The target was a PIN domain-containing protein from Microcystis, and the sequence used may be just one domain of it. The site was a largely helical surface with adjoining loops, mixing nonpolar and acidic side chains.

Target sequence: MTNTFICVDSSFIVRLTTVEPSVTMYSQLWQKWMTEENLVIAPTLLCYEVTNVFYRLKKAGQILETEAQTLLTEVLDLPIQFHGDHYLHYQAIEISQTLNLPATYDAHYLVLAQRFQANLYTSDKRLFNSVKSSLSWVHLVEV

The starting binder was a nanobody (VHH): DVQLVESGGGLVQPGGSLRLSCAASESTLYLLNIAWYRQGPGEQRELVAVISIFGRIRYADSVKGRFTISRDNAKNMVYLLMSNLRPEDTAVYYCNRLGGRPWGQGTQVTVSS

Folding the sequences together gives this model.
Amino acid sequence: MTNTFICVDSSFIVRLTTVEPSVTMYSQLWQKWMTEENLVIAPTLLCYEVTNVFYRLKKAGQILETEAQTLLTEVLDLPIQFHGDHYLHYQAIEISQTLNLPATYDAHYLVLAQRFQANLYTSDKRLFNSVKSSLSWVHLVEV
Amino acid sequence: DVQLVESGGGLVQPGGSLRLSCAASESTLYLLNIAWYRQGPGEQRELVAVISIFGRIRYADSVKGRFTISRDNAKNMVYLLMSNLRPEDTAVYYCNRLGGRPWGQGTQVTVSS
Repeated sequence: MTNTFICVDSSFIVRLTTVEPSVTMYSQLWQKWMTEENLVIAPTLLCYEVTNVFYRLKKAGQILETEAQTLLTEVLDLPIQFHGDHYLHYQAIEISQTLNLPATYDAHYLVLAQRFQANLYTSDKRLFNSVKSSLSWVHLVEV
Repeated sequence: DVQLVESGGGLVQPGGSLRLSCAASESTLYLLNIAWYRQGPGEQRELVAVISIFGRIRYADSVKGRFTISRDNAKNMVYLLMSNLRPEDTAVYYCNRLGGRPWGQGTQVTVSS
């Protein structure tokens, strides 16, 4: 059994579940990881962020309430191992200071990925650009 | 863009059955969360059934036990089998990716004696 770890953030997961018209790339990566029996990890923060994204889309009239509920259920049913231990938060402050980040939210993904020696996949260009020269294991997934 | 086209609507008597089809213009339907919606006269569009990229299936309470969604990856098709139809199932039915816009032309289903 191969136990390669893959870390994902909320930007990737939102794209995976709401796909337009980058239609195949996020799903193809996910299916590849499942076929290769990779373990997908994320901080519990992901669930809070995704809940907020779907709520805001519904509030703005871009999706129906039932669509928002269904999309959230799809995310919560994904085989993602969530982490939210006490120590993660101290590590997030430390890496944020080292990398001079403007906030610590993204840092939780970075330190979790680092802990597991995982590649982190994101569609967040700001996150990628802020760390690309320092962290070679952070990957931007673009349309 | 992926373009989805509905077909298979028609007139049916109460208690009858009908199978709707959703065909994709591109070959990767299994990479999308696909939903069927319906909109009755003067009503808001409602989500009826969903099949996810992992094959998980969800139904609105109003159709559970009567409707069956399925995916045939070889034919690049999603189907909605509607059984034991009632007059209140009369609507235009649409398929799209979950949360997708714009909606297509749809296919009319009319249940009347």

Residues were numbered sequentially along each chain, without an antibody numbering scheme. All structures and binding effects came from computation, and none was measured.

At the start, the binder's CDR1 lay along target T17 to Q28, and CDR2 reached W30 and the stretch from T70 to L78. CDR3 met T18 to E20 as well as E67, T70 and L71, with framework residues alongside.

The first variant changed the binder by V50P and L98I, and weaker binding was predicted. In CDR2, proline kept valine's contact with target T70. In CDR3, isoleucine held target E67 and L71 but lost T70, and a new salt bridge from binder R56 to target D77 did not compensate. Either proline's backbone constraint or isoleucine's different branching could have been responsible.

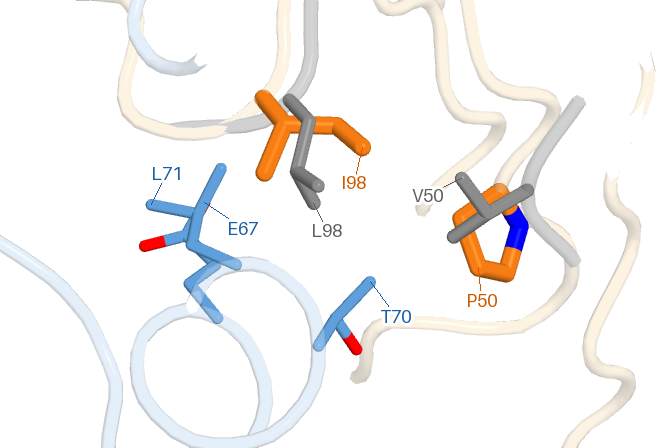
Binder V50P and L98I with target E67, T70 and L71, in the close-up colours of gray for old side chains, orange for new ones and blue for the target. Only one of the repeated predictions is pictured each time, with dashes for its possible hydrogen bonds; only those that persist from model to model count as bonds in the text.

Swapping in F54G and G99F was expected to lower affinity sharply. The complex could no longer be modelled reliably. Binder F54 in CDR2 had rested against target W30 and L78, while G99 in CDR3 had only grazed I63 and E67. Stripping away one ring and forcing in another were both plausible causes.

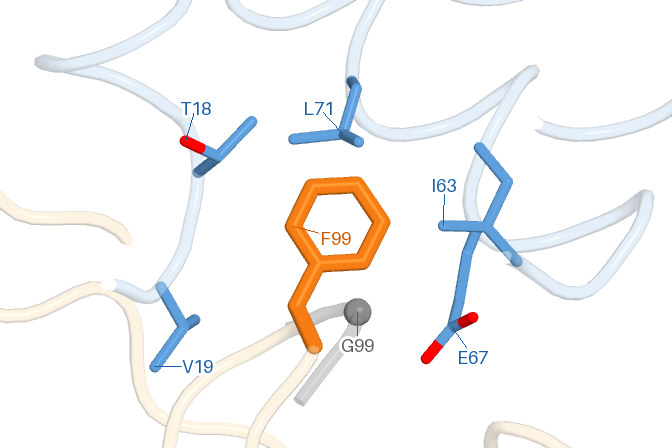
Binder G99F with target T18, V19, I63, E67 and L71.

Following V50I, predicted binding was about unchanged. Isoleucine leaned on target T70 as valine had, so the extra carbon seemed tolerated but found no new partner. The starting design remained the running best.

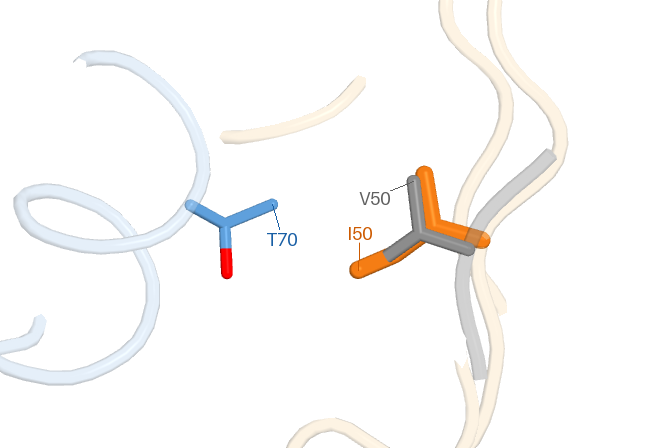
Binder V50I beside target T70.

L98Y pushed predicted binding far downward. Leucine had fitted against target E67, T70 and L71, whereas tyrosine yielded no trustworthy complex. A long, rigid ring was probably too much for that space against the helix.

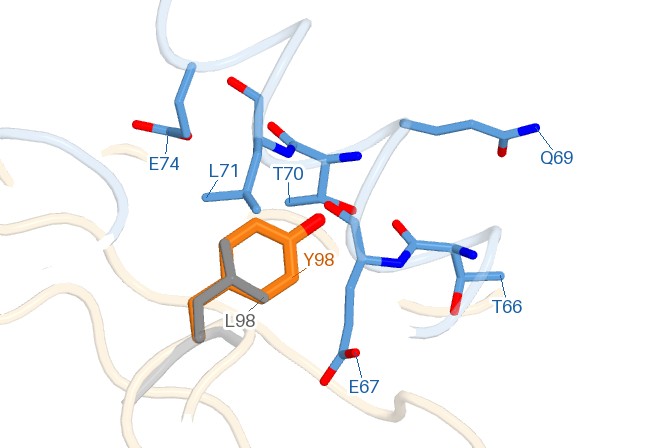
Binder L98Y laid onto the earlier design's pose, with target T66, E67, Q69, T70, L71 and E74.

The variant with Y30H and R97S gave a predicted affinity gain and became the running best. In CDR1, tyrosine had merely brushed target Q31, and H30 now hydrogen-bonded to it through backbone. In CDR3, arginine had bonded to the backbone of target T18 and V19, lain against V19 and E20, and formed a salt bridge with E20. Serine only skimmed V19. Those lost contacts were evidently dispensable, perhaps because confining a large charged group carried its own cost, but neither swap could be credited alone.

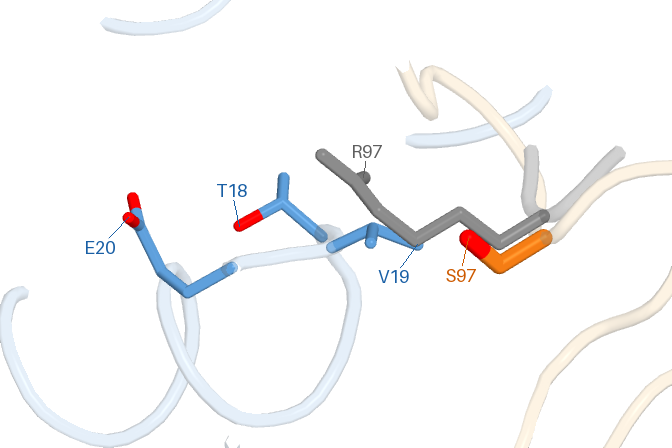
Binder R97S with target T18, V19 and E20.

With F54Y and L98I, the model predicted impaired binding. Tyrosine kept phenylalanine's contacts with target W30 and L78 and added a hydrogen bond to W30. Isoleucine traded target T70 for E67 while keeping L71, and framework L47 came away from target T66. Both variants containing L98I had lost its T70 contact and fared worse, which cast suspicion on that swap without isolating it.

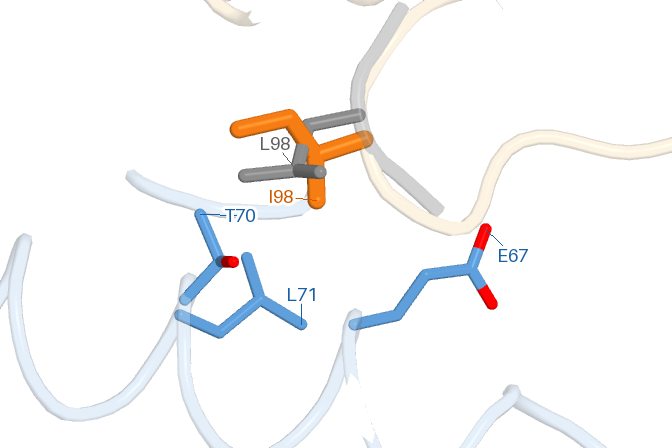
Binder L98I with target E67, T70 and L71.

S97G was expected to reduce affinity greatly. Serine and glycine each made only glancing contact with target V19, so the contacts did not explain the result. Glycine may have loosened the base of CDR3.

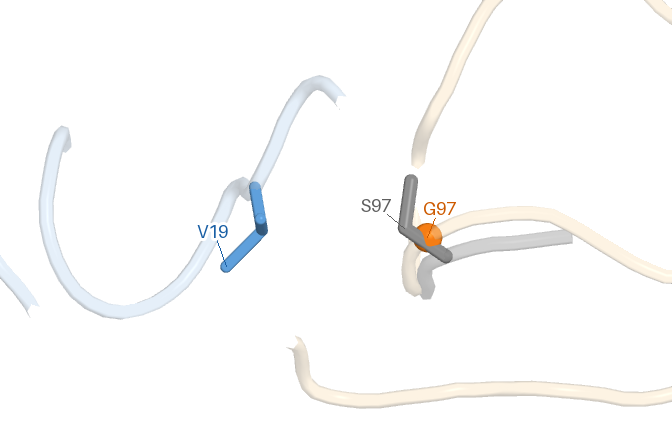
Binder S97G beside target V19.

Following G99A, the modelled complex showed improved binding, and this variant became the running best. Glycine had made a backbone hydrogen bond with target E67, and alanine instead nestled against that residue. A methyl group may have filled a small gap or steadied CDR3.

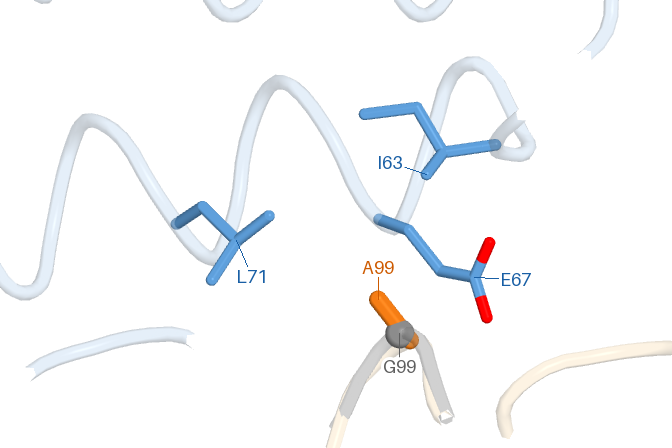
Binder G99A with target I63, E67 and L71.

S52T with A99G moved predicted binding downward. In CDR2, threonine pressed against target E74, which serine had hardly reached, and binder S97 gained a hydrogen bond to the backbone of target V19. Position 99, however, fell back to faint contact with target I63 and E67. Undoing the alanine was the likelier cause, given its benefit when tested alone.

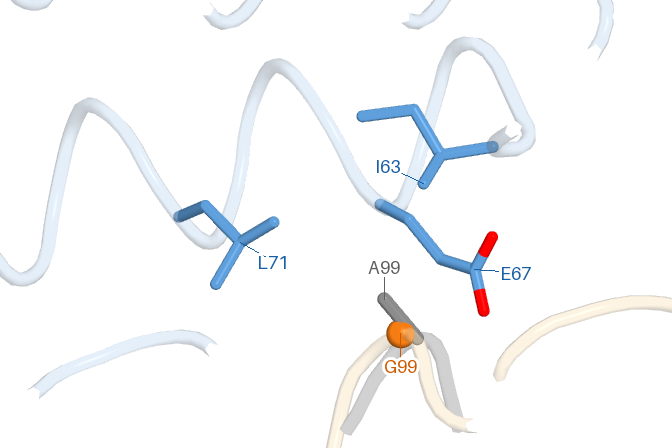
Binder A99G with target I63, E67 and L71.

The I53K variant brought a predicted loss of affinity. This CDR2 isoleucine had sat against target S27, whereas lysine hydrogen-bonded to S27 and the backbone of L16. Binder S52 also gained a bond to target E74, but L32 lost its hold on target V19. The new bonds may not have repaid the cost of drawing a charge out of water.

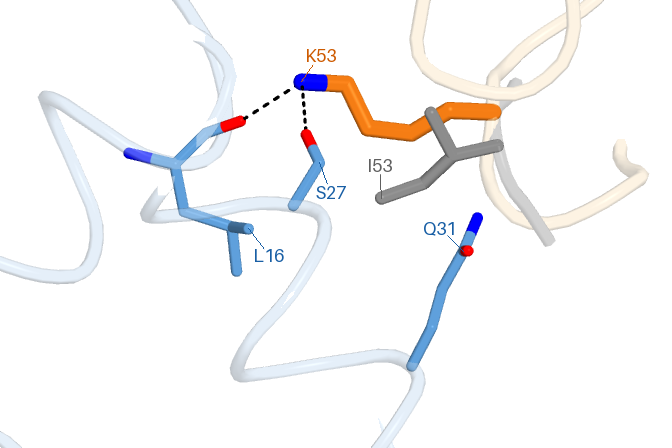
Binder I53K with target L16, S27 and Q31.

For S97P with R101V, the prediction was much weaker binding. No dependable arrangement of the two proteins emerged. Binder S97 had only lightly touched target V19 to P21, but R101 in CDR3 had formed a salt bridge with E67. Valine could not supply that charge, and proline may also have distorted the loop.

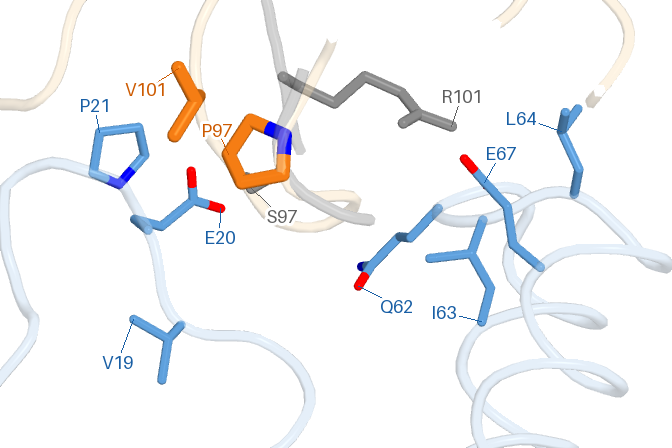
Binder R101V and S97P laid onto the earlier design's pose, with target V19, E20, P21, Q62, I63, L64 and E67.

S52D and R56M were expected to weaken affinity severely. Again the binder could not be placed with confidence. Its S52 had been near target E74, and R56 in CDR2 had lain against D77. Adding a negative charge and removing a positive one beside these acids probably made the surfaces less compatible.

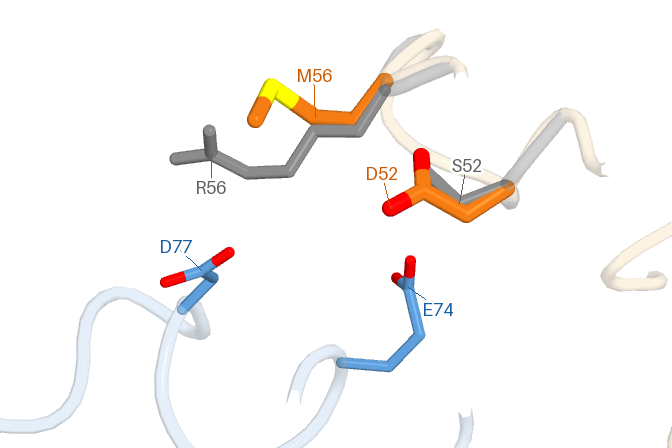
Binder R56M and S52D laid onto the earlier design's pose, with target E74 and D77.

Following L31G and R56S, modelled binding was heavily impaired. The CDR1 leucine had covered target T24, S27 and Q28, and glycine retained only the backbone hydrogen bond with S27. Serine at 56 left target D77 and scarcely reached E74. Binder H30 lost its bond to target Q31, and I53 shifted from target S27 to L16. Shortening both side chains likely removed too much contact surface.

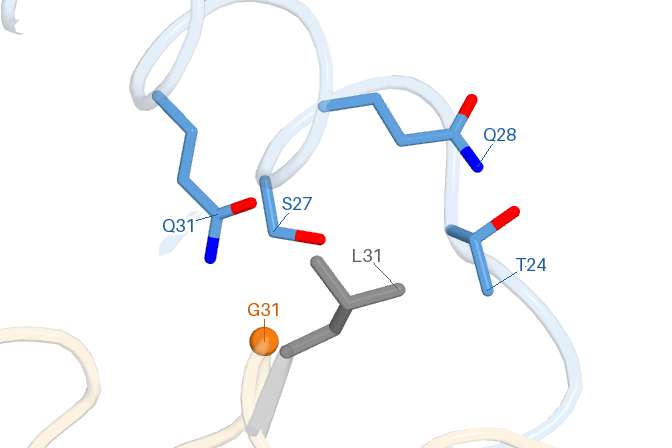
Binder L31G with target T24, S27, Q28 and Q31.

F54L with R56L drove predicted binding down. Leucine at 54 kept target L78 but lost W30, and leucine at 56 only brushed T73 and D77. Binder I53 and A99 also slipped off target S27 and E67, respectively. Aliphatic side chains seemed poor substitutes for a ring beside tryptophan and a positive charge beside aspartate, though their effects were not separated.

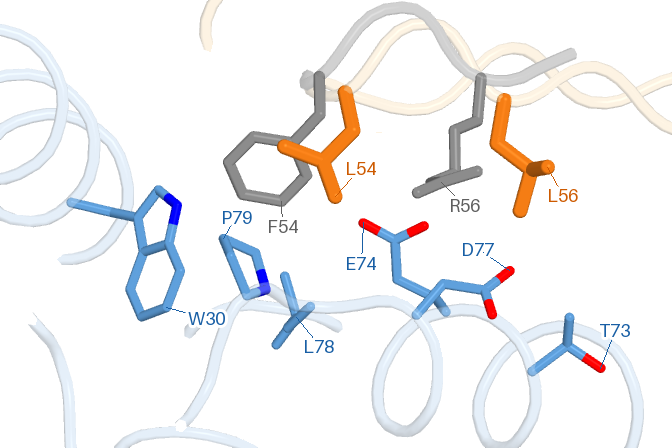
Binder F54L and R56L with target W30, T73, E74, D77, L78 and P79.

The variant carrying A99K and R101H showed a large predicted loss. Lysine lay against target T18 and I63 instead of E67, while histidine gave up arginine's salt bridge to E67 and found no lasting partner. The added lysine thus did not replace the lost charge pairing, and may itself have been too bulky.

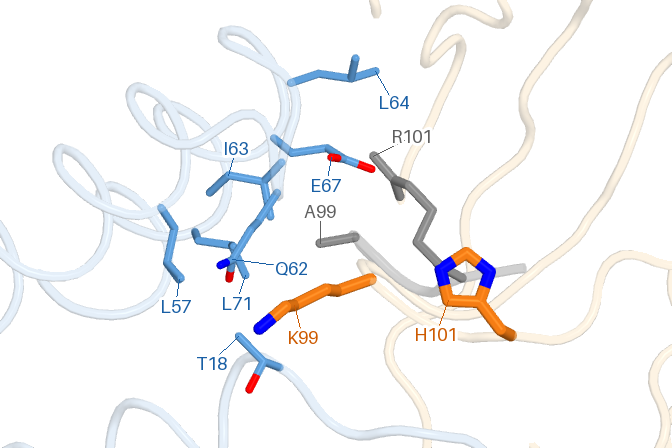
Binder A99K and R101H with target T18, L57, Q62, I63, L64, E67 and L71.

Changing the binder by T28V and I53M enhanced predicted binding and gave a new running best. In CDR1, valine grazed target T24 as well as P21, which threonine had also brushed. Methionine kept target S27 and extended to L16, suggesting that a flexible, uncharged chain suited the spot better than lysine had. Framework V2 gained side-chain contact and a backbone hydrogen bond with target S22, while binder A99 lost its close contact with E67. The gain belonged to the pair.

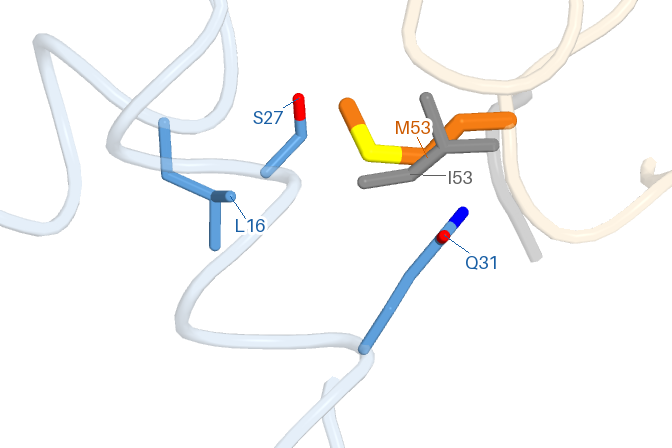
Binder I53M with target L16, S27 and Q31.

L32R was expected to cut affinity steeply. The CDR1 leucine had rested on target V19, E20 and P21. Arginine kept those contacts and added hydrogen bonds to S27 and the backbone of V19, E20 and V23. Elsewhere, binder S97 gained contact with target P21 as framework L4 lost it, and V2 and H30 lost their bonds to target S22 and Q31. Accommodating a large charged group probably disturbed its neighbours more than its own bonds were worth.

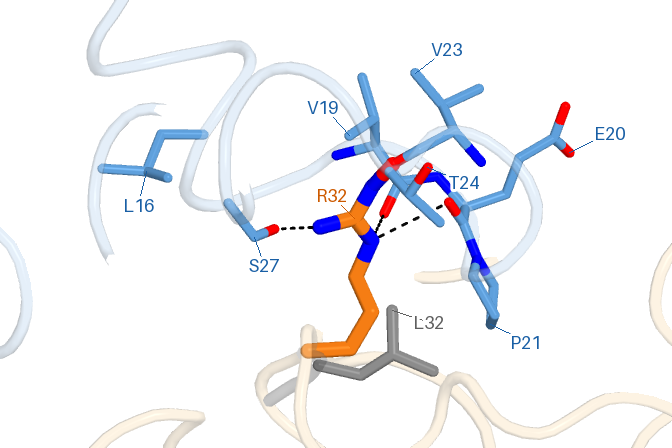
Binder L32R with target L16, V19, E20, P21, V23, T24 and S27.

The best design overall carried T28V, Y30H, I53M, R97S and G99A. It had a confidently modelled interface and was predicted to bind far better than the start.

Final sequence: DVQLVESGGGLVQPGGSLRLSCAASESVLHLLNIAWYRQGPGEQRELVAVISMFGRIRYADSVKGRFTISRDNAKNMVYLLMSNLRPEDTAVYYCNSLAGRPWGQGTQVTVSS

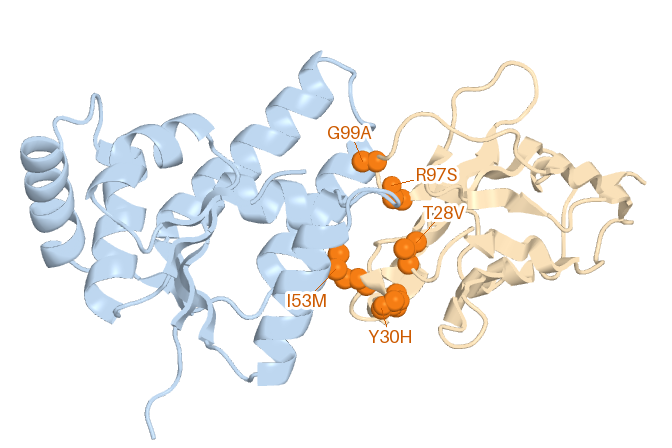
The whole final complex, with the target in pale blue, the binder in pale orange and side chains that differ from the start as orange spheres.

For this target, the predictions favored nonpolar contact combined with positive charges facing the acids. Binder L32 suited the V19 to P21 loop, and L98 suited T70 and L71. On evidence from paired swaps, they also favored L31 over target T24 to Q28, M53 near L16 and S27, and F54 against W30 and L78. Valine or isoleucine served at binder position 50.

The preferred designs kept binder R101 opposite target E67 and R56 beside D77, although neither was tested alone. Binder R58, paired with target E74 and D77, was never varied, nor were N33, Y37 and L47, which also lined the interface. Small side chains were favored in CDR3, serine at 97 and alanine at 99, with glycine doing worse at both.

The predictions argued against tyrosine at 98 and positive charges at 32 or 53, and less firmly against bulk at 99, proline at 97 or an acid at 52. Added hydrogen bonds were a poor guide on their own, since several variants gained them and still lost predicted affinity.